Client: My target is a Dendrobium pentatricopeptide repeat-containing protein: MKLSGVPFTVSSFNILIKALCSSGVIEAAFHIFHRMPGRGCPPDACTYSTLIDGLCPHGRVDDACKLFDEMPQQGLSPTVITFTSLMHGLCRSGQFEHALKVFDEMSKKGVKPNVVTYSSLIDGLCKGGRPFAAEF

My starting minibinder is: SSEEEEEELFRFLLKQLAKKIKKNFKQLKKEAKGDESEEEIDEKLDEILDKELDKFDKKYKRLVKQ

Where do they meet?

Consultant: The binder's two helices cover a hydrophobic patch including target Phe8, Leu16, Leu20 and Ile32, bordered by His31, Arg35 and Arg39. All structures and binding changes here are computed, not measured.

Client: What is the net effect of the binder mutation Asp57Pro?

Consultant: A large predicted loss in binding. Asp57, in helix 2, rests against target Pro7, whereas the variant cannot be placed reliably. Proline lacks a backbone amide hydrogen and probably disrupts the helix.

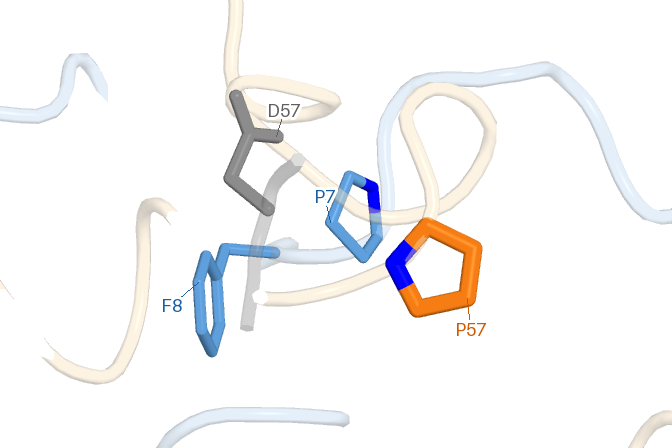
Asp57Pro overlaid on the parent pose near target Pro7 and Phe8, with the old side chain gray, the new orange and the target blue. Only one of the repeated predictions is pictured each time, with dashes for its possible hydrogen bonds; the description keeps to bonds found in a majority of the models.

Client: Does Ile21Val reduce affinity?

Consultant: Yes, it is predicted to. Ile21, in helix 1, touches target Leu16 and Leu20. Valine, one carbon smaller, reaches only Leu20, probably leaving the patch underfilled.

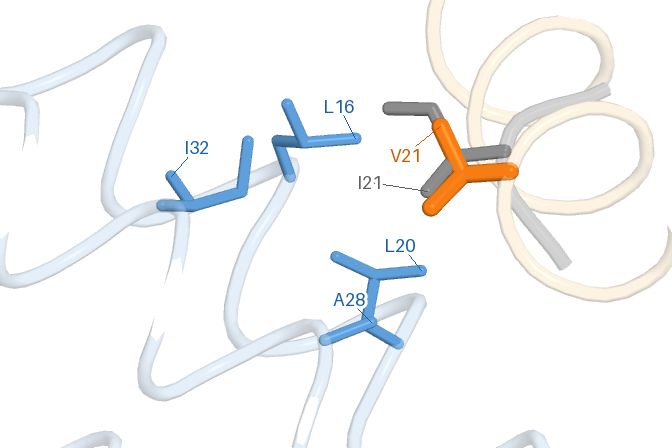
Ile21Val with target Leu16 and Leu20.

Client: Predict the consequence of Glu7His + Leu17Tyr + Leu45Gly + Leu53Ile.

Consultant: Much weaker engagement is expected, with no dependable pose. Glu7 has no steady contact, but Leu17 meets target Phe8 and Leu16, Leu45 meets His31, and Leu53 meets Phe8, Phe13, Ile32 and Arg39. That puts considerable packing at risk, though no single mutation can be blamed.

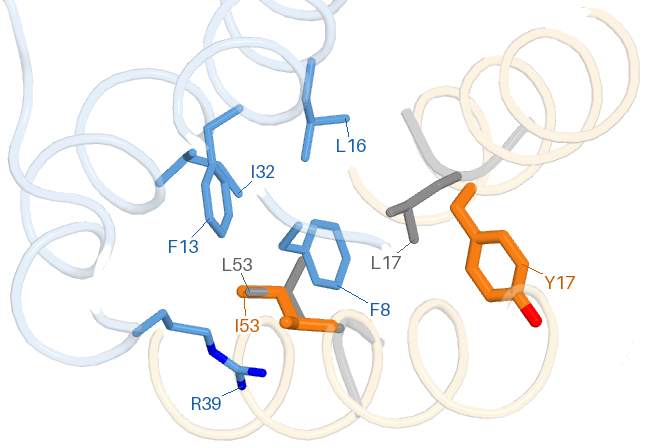
Leu53Ile and Leu17Tyr overlaid on the parent pose near target Phe8, Phe13 and Leu16.

Client: How would Ile21His change the interaction?

Consultant: It would weaken it, as modelled. Histidine gives up target Leu16 and hydrogen-bonds to target His31. The pose shifts, and binder Phe25, Asp46 and Leu49 lose their His31 contacts, so the new bond may cost more than it brings.

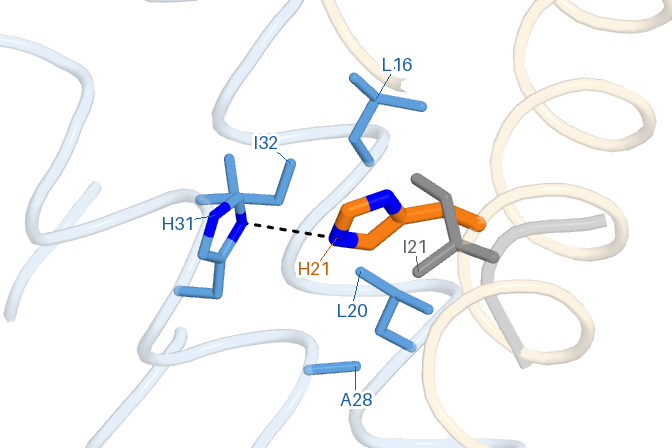
Ile21His with target Leu16, Leu20 and His31.

Client: What does Leu49Met do to binding overall?

Consultant: A net loss is predicted. Leu49, in helix 2, lies against target His31, Ile32 and Arg35. Methionine trades Arg35 for Ala28, and its flexible chain may fit less snugly.

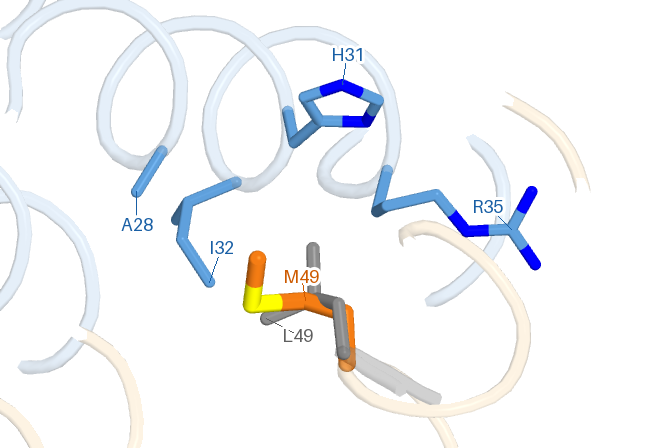
Leu49Met with target Ala28, His31, Ile32 and Arg35.

Client: Does Leu49Phe lower affinity?

Consultant: Yes, predicted affinity falls sharply, and no reliable pose emerges. The ring is probably too bulky for leucine's space beside target His31 and Ile32.

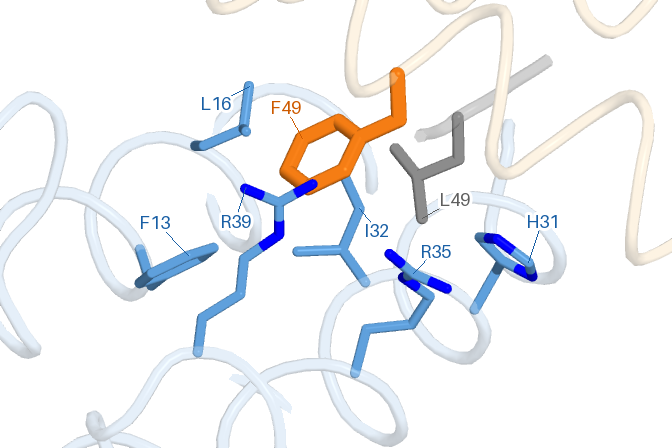
Leu49Phe with target His31, Ile32 and Arg35.

Client: What do you predict for Leu49Ile?

Consultant: Stronger engagement is expected, and this becomes the parent sequence. Isoleucine keeps target His31 and Ile32 without adding a partner, so the contacts don't explain the gain. Branching nearer the backbone may simply suit the space.

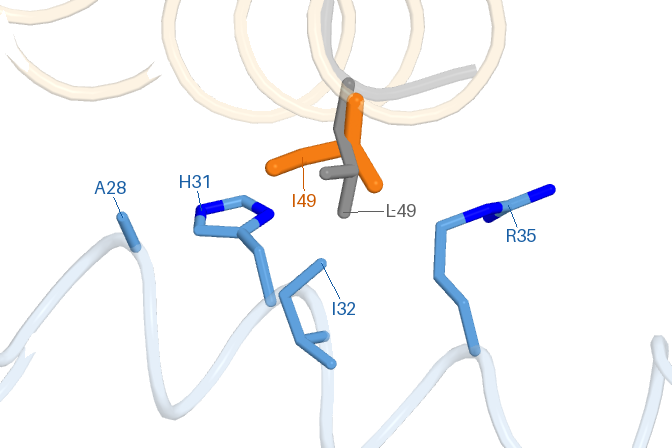
Leu49Ile with target Ala28, His31 and Ile32.

Client: How would Lys15His affect the interaction?

Consultant: The prediction is essentially unchanged, so the parent keeps lysine. Lys15, in helix 1, has no steady partner, and histidine only grazes target Ile15 and Ala19, apparently too lightly to matter.

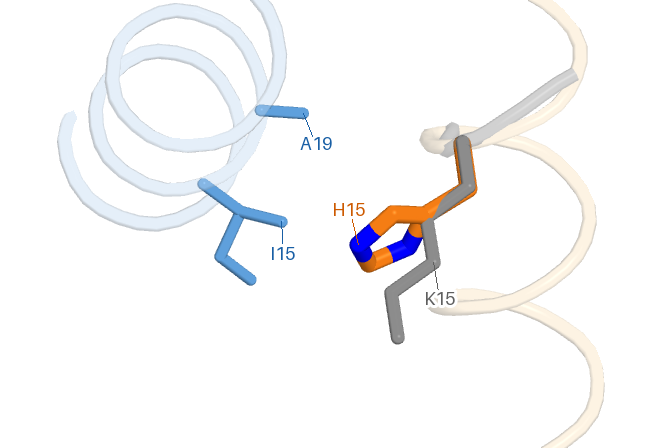
Lys15His with target Ile15 and Ala19.

Client: What is the net effect of Phe10Leu?

Consultant: A predicted gain in binding, and it joins Leu49Ile in the parent sequence. Phe10, in helix 1, touches target Pro7 and Ser12, while leucine keeps only Pro7. The smaller side chain may sit more comfortably against that loop.

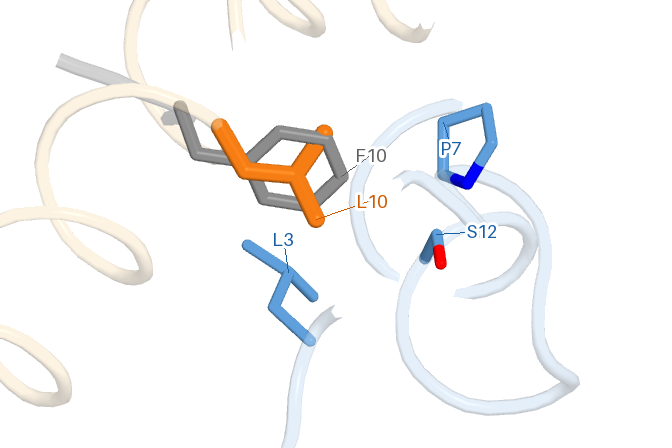
Phe10Leu with target Leu3, Pro7 and Ser12.

Client: Does Arg11Phe + Leu14Val + Asp46Glu + Ile49Tyr reduce affinity?

Consultant: Yes, greatly in the prediction, leaving no trustworthy pose. In the parent, Arg11 and Leu14 cover target Ile15, while Asp46 and Ile49 meet target His31. Tyrosine may crowd position 49 as phenylalanine seems to, but this round doesn't isolate it.

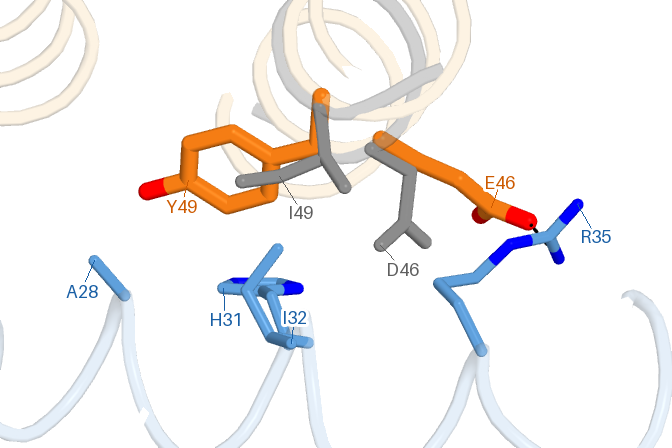
Ile49Tyr and Asp46Glu with target His31, Ile32 and Arg35.

Client: Predict the consequence of Glu3Ala + Lys26Glu + Leu45Gln + Asp50Val.

Consultant: Stronger engagement is predicted, and all four enter the parent sequence. Gln45 keeps leucine's packing against target His31 and adds a hydrogen bond to it. Val50 gives up salt bridges to target Arg35 and Arg39 but still leans on Arg35, which now pairs with binder Asp46. Neither Ala3 nor Glu26 contacts the target steadily. Better polar pairing may explain the gain, but the credit belongs to the set.

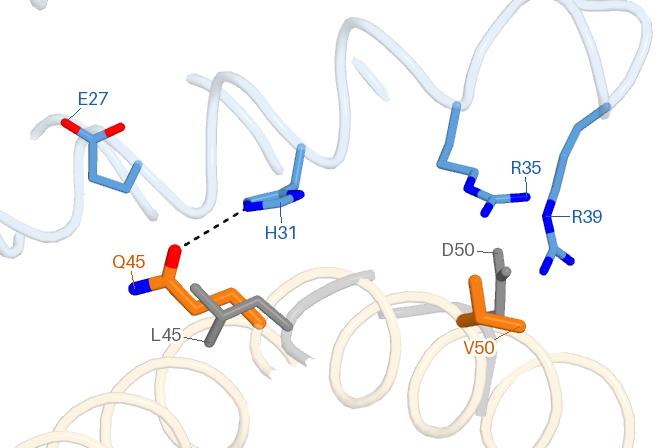
Asp50Val and Leu45Gln with target His31, Arg35 and Arg39.

Client: How would Glu6Arg + Ile21Val + Lys22Arg + Phe25Trp change the interaction?

Consultant: It is expected to weaken it greatly. Arg6 loses glutamate's hydrogen bonds to target Ser4, and Arg22 loses lysine's bond to the target Ser23 backbone. Trp25 adds target Val25, but binder Gln45 leaves target His31. Val21, already unfavorable alone, may also contribute.

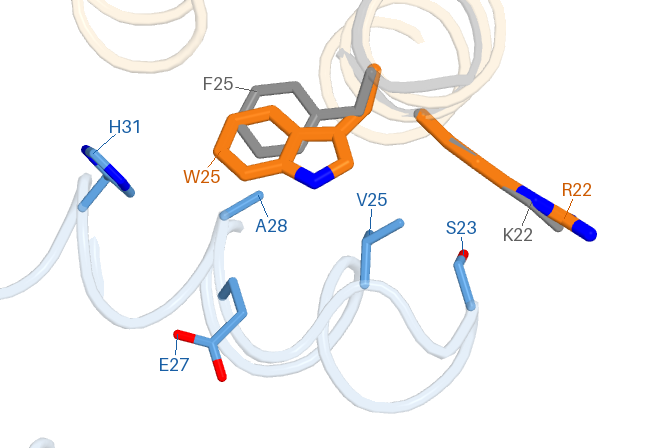
Phe25Trp and Lys22Arg with target Ser23, Val25 and His31.

Client: What is the overall effect of Leu53Tyr?

Consultant: A large computed loss in binding. Tyrosine keeps leucine's target neighbors, Phe8, Phe13, Ile32 and Arg39, but binder Glu6 and Tyr60 lose some contacts with the target's N-terminal loop. A larger, hydroxyl-bearing ring may sit poorly in this mostly greasy pocket.

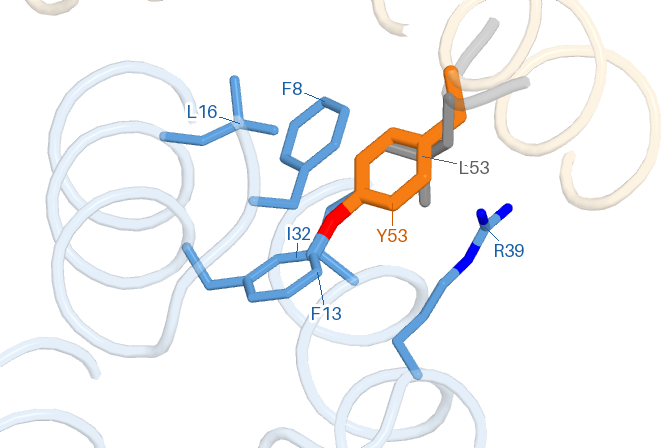
Leu53Tyr with target Phe8, Phe13, Ile32 and Arg39.

Client: Does Glu6Gln + Arg11Pro + Phe12Tyr + Tyr60Val reduce affinity?

Consultant: Yes, predicted affinity drops. Gln6 lets go of target Leu3 and Ser4, and Val60 keeps target Pro7 but loses Gly5 and Val6. Pro11 only brushes target Ile15 and may distort helix 1, while position 12 has no steady contact either way. Their individual effects cannot be separated.

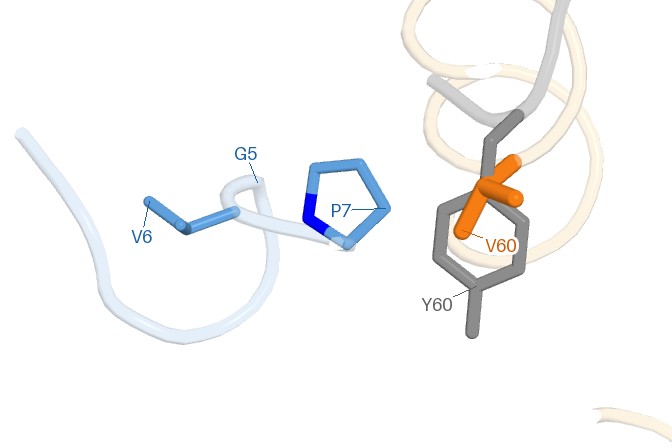
Tyr60Val with target Gly5, Val6 and Pro7.

Client: What is your prediction for Asp46Ala?

Consultant: Much weaker engagement is expected, with no settled pose. Alanine cannot form Asp46's salt bridge to target Arg35, which suggests that this pair anchors helix 2.

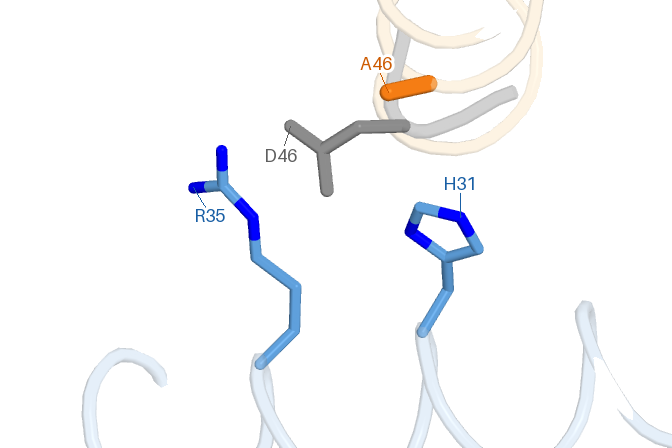
Asp46Ala overlaid on the parent pose near target His31 and Arg35.

Client: How would Ala18Lys + Phe25Tyr + Gln45His + Asp57Phe alter the interaction?

Consultant: It would weaken it severely, as modelled, and the placement becomes uncertain. In the parent, Ala18 tucks against target Ala19 and Leu20, Phe25 and Gln45 meet target His31, and Asp57 meets target Pro7. A long, charged lysine may not fit alanine's spot, but any of the four could contribute.

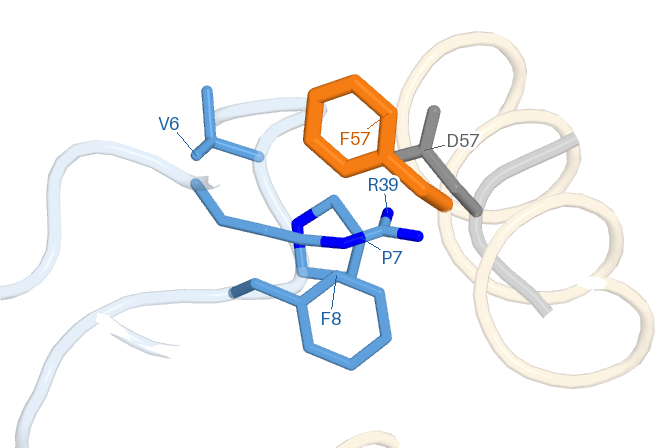
Asp57Phe overlaid on the parent pose near target Val6, Pro7 and Phe8.

Client: Which design comes out best?

Consultant: The one carrying Glu3Ala + Phe10Leu + Lys26Glu + Leu45Gln + Leu49Ile + Asp50Val, predicted to bind far better than the start: SSAEEEEELLRFLLKQLAKKIKKNFEQLKKEAKGDESEEEIDEKQDEIIVKELDKFDKKYKRLVKQ

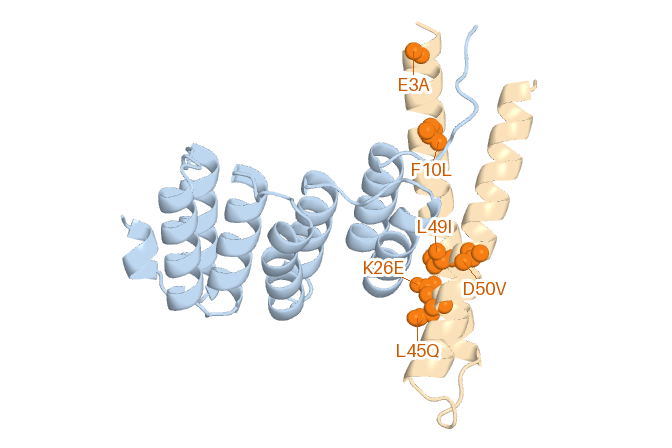
The final complex, with the target pale blue, the binder pale orange and the mutated side chains as orange spheres.

Client: So what does this target want from a binder?

Consultant: The predictions favor a closely fitted aliphatic core, with binder Ile21 against target Leu20, Ile49 against Ala28, His31 and Ile32, and Leu53 among Phe8, Phe13 and Ile32. They also prefer leucine to phenylalanine at binder position 10, beside target Pro7.

Around that core they favor polar partners, most clearly binder Asp46 for target Arg35. Support for binder Gln45 at target His31, Lys22 at Ser23, and Glu6 and Tyr60 along the target's N-terminal loop is less direct, since those change only in groups.

They argue against aromatic rings at binder positions 49 and 53, methionine at 49, valine or histidine at 21, removing the acid at 46, and a helix-breaking proline at 57.